Researcher: What is the target, and where is the site?

Modeller: It is an archaeal PRC-barrel domain-containing protein, possibly just one domain of it. The site spans strands, loops and short helical stretches. All structures and binding effects here come from computation, not experiment.

Researcher: The target sequence is MAKVFASSLRDMRILTDKGLRVGRIFDMTVDENNGKIETIVVKPESREIAQSLNTDEDGNAVIPFSSVVAVRDYIVVSEKSLAIQRMKSR

The starting nanobody, numbered sequentially, is EVQLVESGGGLVQAGGSLRLSCAASGSNFIHLLSRWYRQAPGKQRELVASISFRGKTEYVDSVKGRFTISRDNAENTLYLQMNSLKPEDTAVYYCWDLIYNGELYIYWGQGTQVTVSS

Backbone model:
Amino acid sequence: MAKVFASSLRDMRILTDKGLRVGRIFDMTVDENNGKIETIVVKPESREIAQSLNTDEDGNAVIPFSSVVAVRDYIVVSEKSLAIQRMKSR
Amino acid sequence: EVQLVESGGGLVQAGGSLRLSCAASGSNFIHLLSRWYRQAPGKQRELVASISFRGKTEYVDSVKGRFTISRDNAENTLYLQMNSLKPEDTAVYYCWDLIYNGELYIYWGQGTQVTVSS
């Protein structure tokens, strides 16, 4: 599985659909057969965020691209899809 | 499916200029990162220039000050302005584009030959 180093994208931030700051993009993984991006590799915003997500050996969060619900000035991921557990006041 | 088509290559004398174009087919997608690569005969493909969705550019040292990458989002076209060309710039030039349209994919063009004669 090939990685796409994306230093030019380092200013792209990741948020959840509830406004939680997840972190910043570090890298992506690609399916070499069809060019599809399968995961985004994220430098997490905090230790708490890292503990609530799947992480690699370097401590970076690995987020499936299927969790992404919007791409504009930043990437929005679904909290439900990421199974992030938070106290909700609703 | 998105297709990338390069144009603008050709034969030029040293010191000359060329402008490469890479037109993307389709609409309603976002270019997160666009790049030009080149490959000289017998060498590995190398990154030449990149431009991000916010217009941030990066260049390999050997082309800084001579080449300019740009993108026209209204025309879905990526450009490489190449000035002060040298024989060492001779290569097949490929566009590369990271495009979001519900899913995120990398696309490559087929390449365009640039030949710089002394």

Substituted residues are always the binder's, their contacts the target's. Each mutant is built on and compared with the reference, the best design so far.

In CDR3, Leu104 packs against Met28, Ile37 and Phe65 and makes a backbone hydrogen bond with Ile37. Does valine in place of Leu104 improve, impair or maintain binding?

Modeller: It likely impairs it greatly. No reliable complex emerges. Valine may be too short for this hydrophobic patch, or branch too near the backbone.

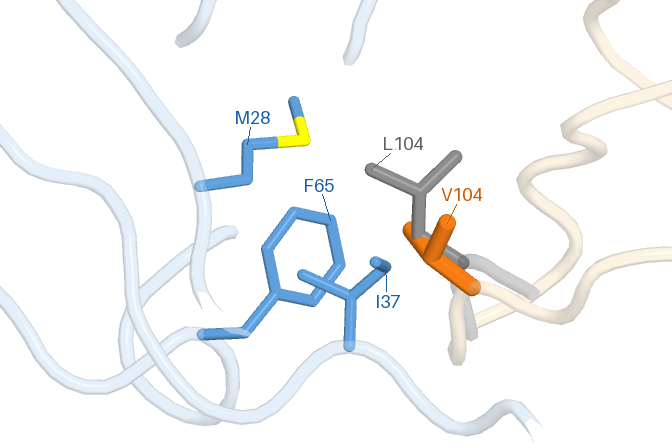
Valine in place of Leu104, with the old side chain gray, the new one orange, and target Met28, Ile37 and Phe65 blue. Dashes in these pictures mark polar contacts in a single prediction; the text goes by what most predictions agree on, which may be fewer bonds.

Researcher: Leu32 in CDR1 rests on Met12. Is tyrosine in place of Leu32 neutral?

Modeller: No, it is predicted to be very detrimental. The binder's placement becomes uncertain, perhaps because the ring is too bulky.

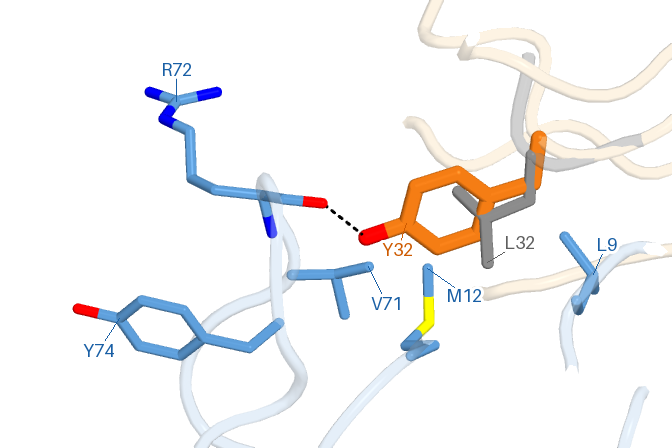
Tyrosine in place of Leu32, with target Leu9, Met12 and Val71.

Researcher: Arg35 hydrogen-bonds to Phe5's backbone, and Phe53 lies against Leu9, Met12 and Asp73. With asparagine in place of both, and proline in place of Leu104 on its hydrophobic patch, is binding tightened or loosened?

Modeller: Greatly loosened, by the look of it, with no dependable binding mode. Proline cannot donate a backbone hydrogen bond, and asparagine lacks arginine's reach and phenylalanine's nonpolar face. Any could be responsible.

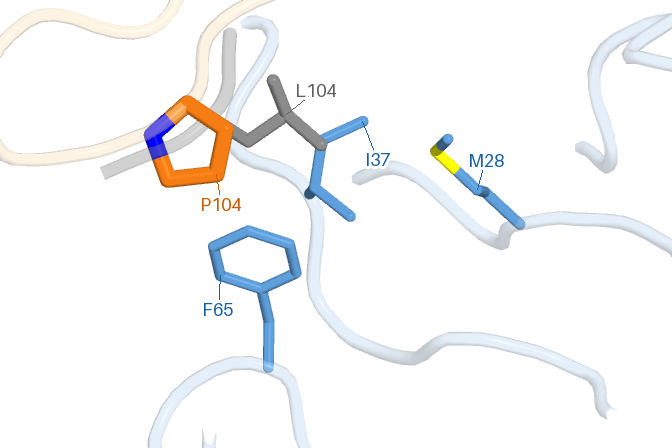
Proline in place of Leu104, with target Met28, Ile37 and Phe65.

Researcher: Ser52 contacts Ser8, Thr57 has no steady partner, and Glu103 forms a salt bridge with Lys36. Up, down or flat: binding with asparagine in place of Ser52, isoleucine in place of Thr57 and glycine in place of Glu103?

Modeller: Far down in the prediction, without a trustworthy arrangement. Glycine removes the charge and may loosen CDR3, but the three effects cannot be separated.

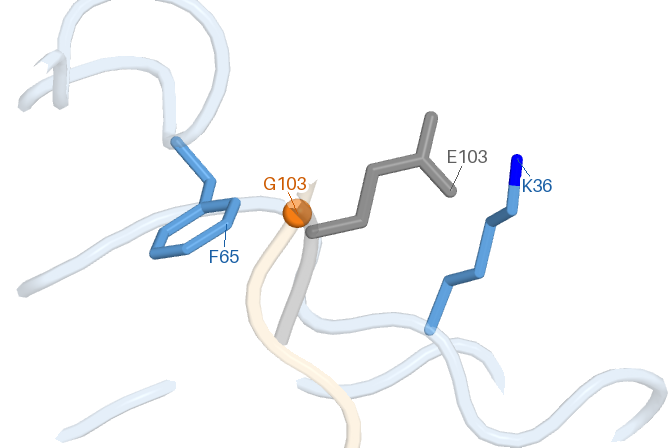
Glycine in place of Glu103, with target Lys36 and Phe65.

Researcher: Tyr100 sits against Phe65 and Val71. Would phenylalanine in place of Tyr100 compromise the binder's hold?

Modeller: Yes, likely so. The ring keeps both partners, so the hydroxyl seems to matter in a way the contacts don't explain.

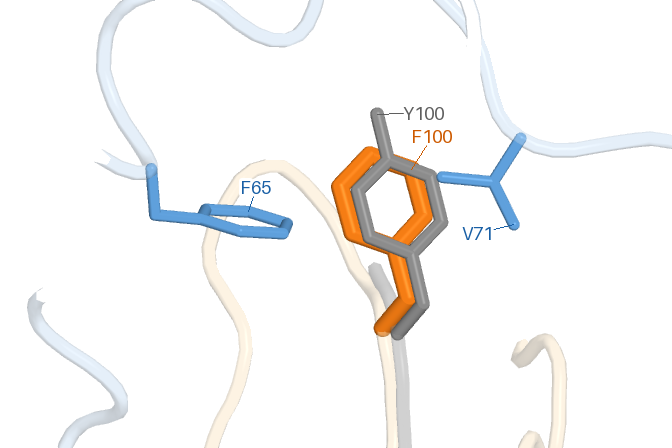
Phenylalanine in place of Tyr100, with target Phe65 and Val71.

Researcher: Leu33 meets Leu9. Would histidine in place of Leu33 strengthen the grip?

Modeller: No, the predicted grip is far weaker, and the docking is unresolved. A polar ring probably suits that greasy neighbour poorly.

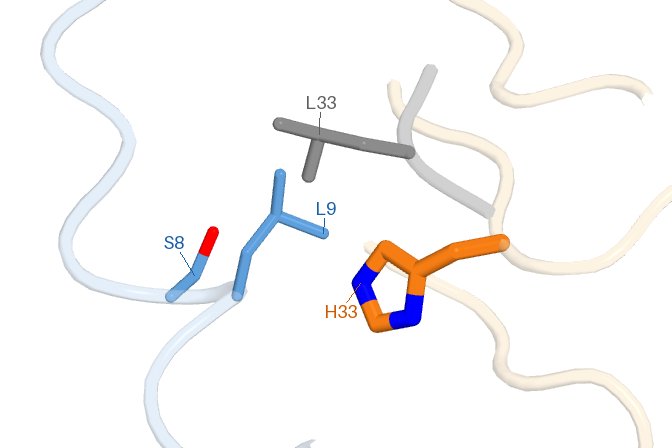
Histidine in place of Leu33, with target Ser8 and Leu9.

Researcher: Ser52 in CDR2 contacts Ser8. Estimate how threonine in place of Ser52 affects binding.

Modeller: It likely improves it, and this becomes the reference. Threonine touches Ser8 and now Leu9, although binder Leu32 loses Met12. The added methyl plausibly fills a small gap while the hydroxyl is retained.

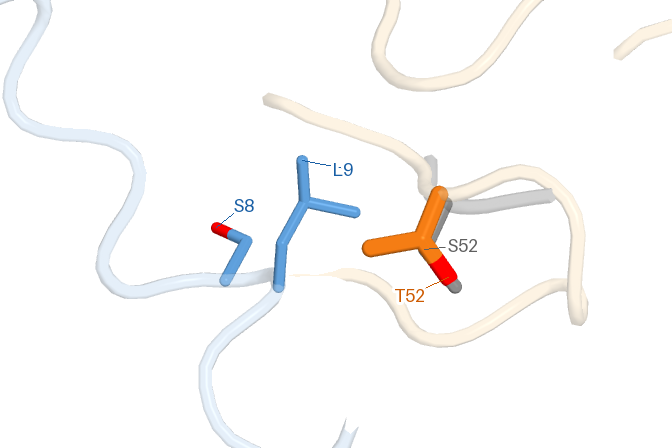
Threonine in place of Ser52, with target Ser8 and Leu9.

Researcher: Arg54 hydrogen-bonds to Asp73's backbone. Is tyrosine in place of Arg54 neutral?

Modeller: No, it is modelled as detrimental. Tyrosine bonds to Ser8's backbone instead. Arginine's positive charge may better suit a region holding the target's Asp11 and Asp73.

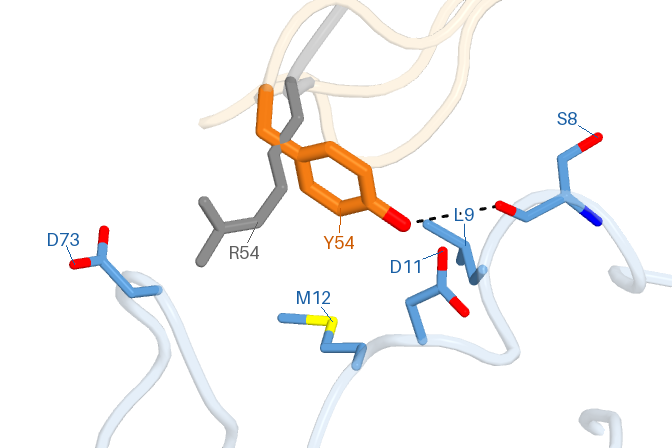
Tyrosine in place of Arg54, with target Ser8, Asp11 and Asp73.

Researcher: Arg35 now bonds to the backbone of Val4 and Phe5, Arg54 to that of Asp73, and Tyr105 covers Gly35 and Lys36. Is binding tighter or looser with lysine in place of Arg35, glutamine in place of Arg54 and glutamate in place of Tyr105?

Modeller: Much looser, it appears, with no convincing complex. Losing the arginines' branched hydrogen-bond donors or tyrosine's flat surface could each contribute.

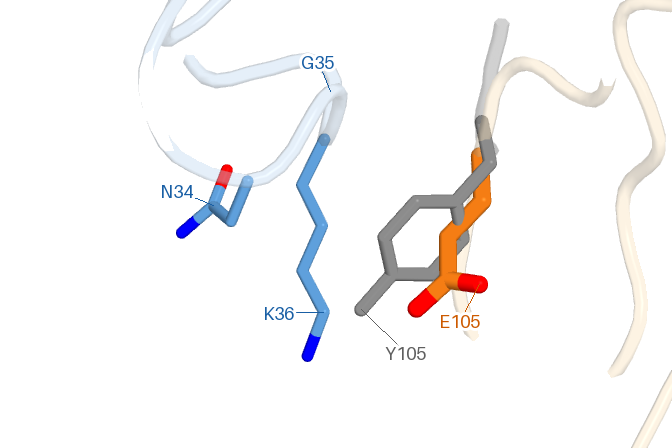
Glutamate in place of Tyr105, with target Asn34, Gly35 and Lys36.

Researcher: Ser50 grazes Ser8, Arg54 holds Asp73's backbone, and Ile106 packs against Val4, Val30 and Ile37 while pairing backbones with Gly35. Up, down or flat with alanine in place of Ser50, tyrosine in place of Arg54 and threonine in place of Ile106?

Modeller: Predicted binding is far down, and the orientation is doubtful. The tyrosine already hurts alone, and polar threonine among hydrophobic partners may compound that.

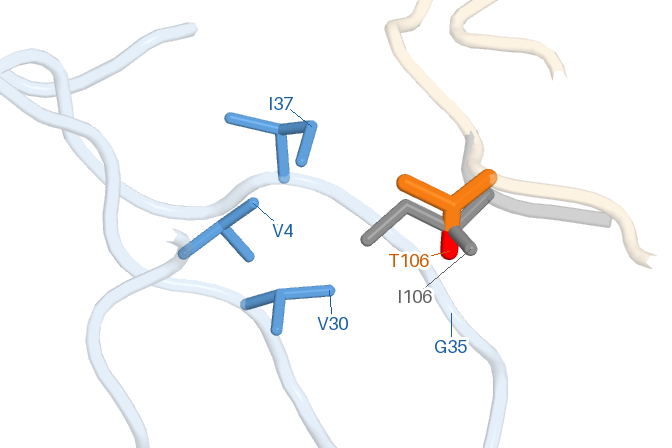
Threonine in place of Ile106, with target Val4, Val30 and Ile37.

Researcher: Leu104 still contacts Met28, Ile37 and Phe65. Would isoleucine in place of Leu104 compromise the hold?

Modeller: Yes, probably severely, as no credible fit appears. Isoleucine matches leucine's size but, like valine, branches at the beta carbon, suggesting that shape matters here.

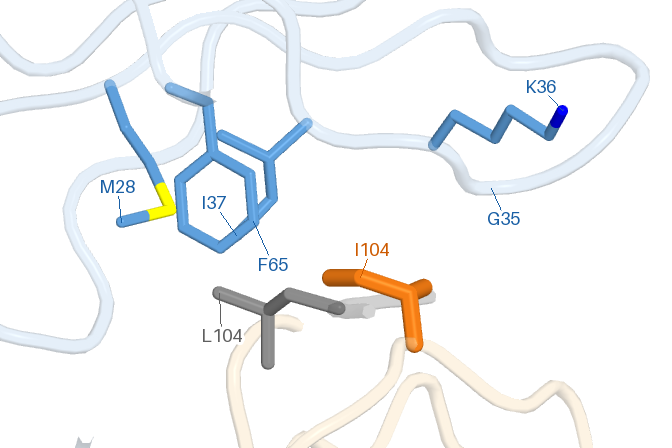
Isoleucine in place of Leu104, with target Met28, Ile37 and Phe65.

Researcher: Ser50 only skims Ser8. Would threonine in place of Ser50 strengthen the grip?

Modeller: No, computed binding stays roughly where it was, so the reference stands. Threonine also only brushes Ser8, apparently adding little. Binder Leu32 trades Val71 for Leu9 and Met12.

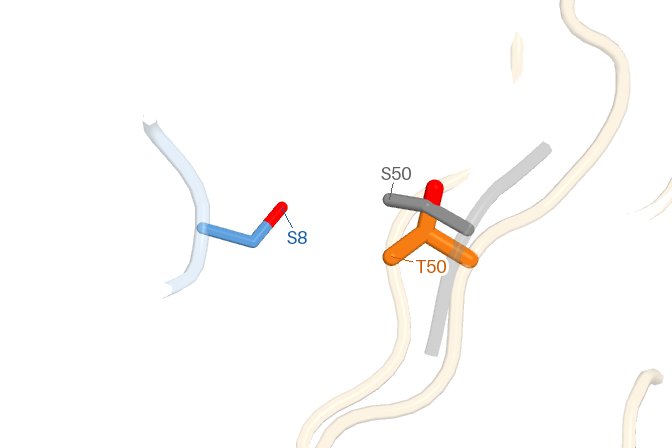
Threonine in place of Ser50, with target Ser8.

Researcher: Glu58 hydrogen-bonds to Ser8 in the reference. Does lysine in place of Glu58 improve, impair or maintain binding?

Modeller: It likely improves it, and lysine is carried forward. It loses that bond and scarcely reaches Ser7 and Ser8, so contacts don't explain the gain.

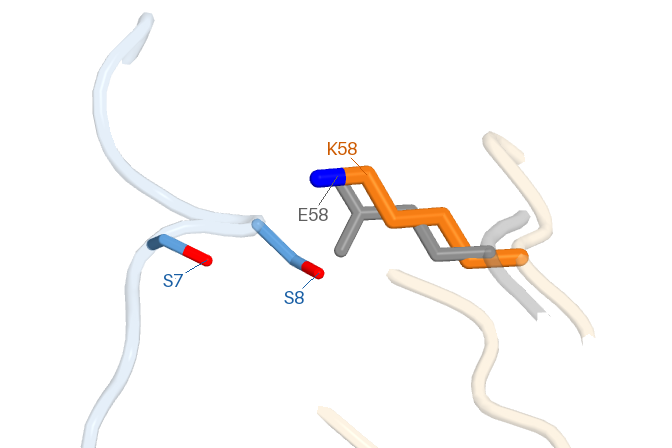
Lysine in place of Glu58, with target Ser7 and Ser8.

Researcher: Ile106 lies among Val4, Val30 and Ile37, its backbone bonded to Gly35. Is methionine in place of Ile106 neutral?

Modeller: No, it is expected to be detrimental. Methionine keeps the backbone bond and packs against Val30 and Gly35, but loses Val4 and Ile37. An unbranched chain probably fills this hollow less well.

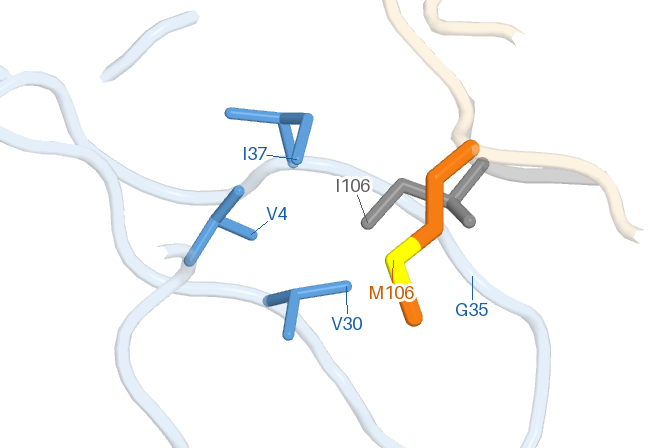
Methionine in place of Ile106, with target Val4, Val30, Gly35 and Ile37.

Researcher: Ile30 only grazes Val71, as Ser50 does Ser8, and Glu103 now just brushes Lys36 and Phe65. Is binding tightened or loosened with phenylalanine in place of Ile30, asparagine in place of Ser50 and glutamine in place of Glu103?

Modeller: Tightened, by the look of it, and all three enter the reference. Phe30 packs against Val71 and Arg72, Asn50 hydrogen-bonds to Ser8, and Gln103 stays marginal. Binder Tyr105 loses Asn34. The broader ring and new bond may both help, but neither is tested alone.

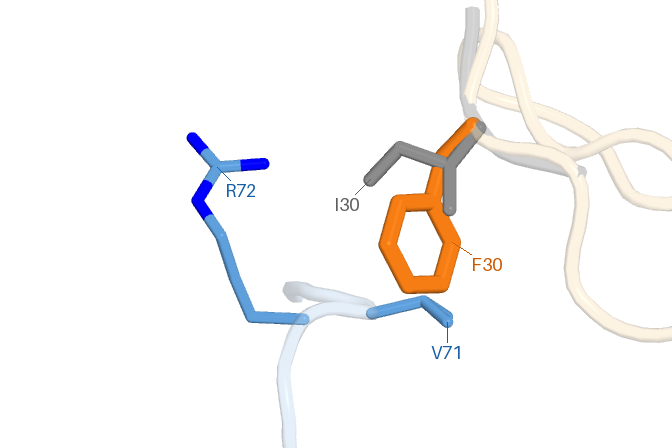
Phenylalanine in place of Ile30, with target Val71 and Arg72.

Researcher: Leu32 now nestles among Leu9, Met12 and Val71. Up, down or flat with arginine in place of Leu32?

Modeller: Far down, as modelled. Arginine keeps Val71 and bonds to Arg72's backbone, but gives up Leu9 and Met12, while binder Phe30 loses Val71. Together with tyrosine's result, this suggests a spot suited to a compact, nonpolar side chain.

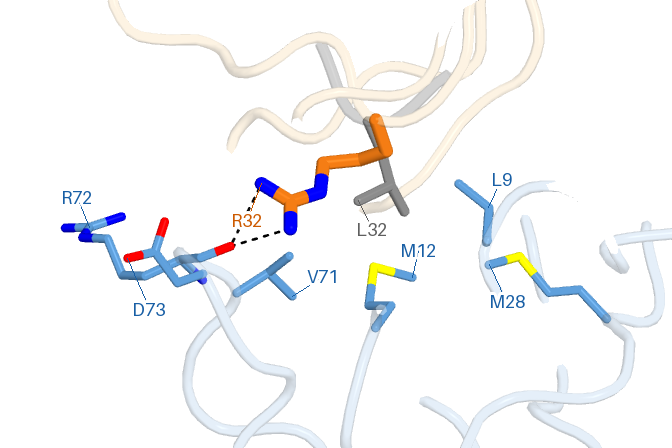
Arginine in place of Leu32, with target Leu9, Met12, Val71 and Arg72.

Researcher: Which design is best overall?

Modeller: The one carrying Phe30, Asn50, Thr52, Lys58 and Gln103. It has a confidently modelled interface and is predicted to bind far better than the start. Its sequence is EVQLVESGGGLVQAGGSLRLSCAASGSNFFHLLSRWYRQAPGKQRELVANITFRGKTKYVDSVKGRFTISRDNAENTLYLQMNSLKPEDTAVYYCWDLIYNGQLYIYWGQGTQVTVSS

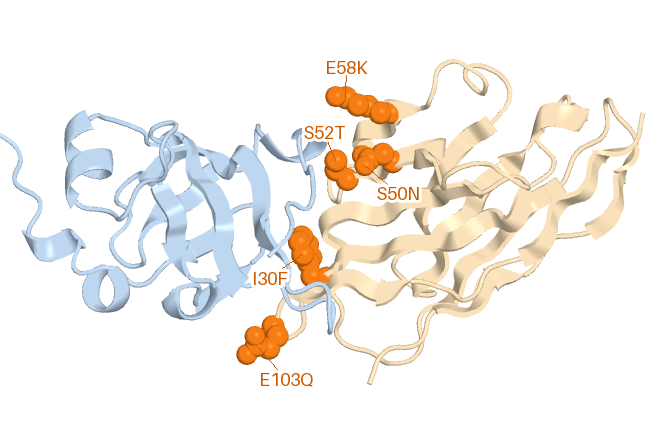
The final complex, with the target pale blue, the binder pale orange and side chains differing from the start as orange spheres.

Researcher: What does this target want from a binder?

Modeller: The predictions favor closely fitted cover for two hydrophobic patches. Around the target's Met28, Val30, Ile37 and Phe65, CDR3 supplies Leu98, Leu104 and Ile106, the last two also pairing backbones with the target. Around the target's Leu9, Met12 and Val71, the binder supplies Leu32, Leu33 and the rings of Phe30, Phe53 and Tyr100.

On the polar side, they favor keeping binder Arg35 against the backbone of target Val4 and Phe5, with Thr52 and possibly Asn50 beside target Ser8. Lysine fares better than glutamate at binder position 58, and arginine better than tyrosine at 54, although neither makes a firm contact in the final model.

In the binder, they disfavor beta branching at 104, methionine at 106, bulky or polar replacements at 32 and 33, and removing Tyr100's hydroxyl.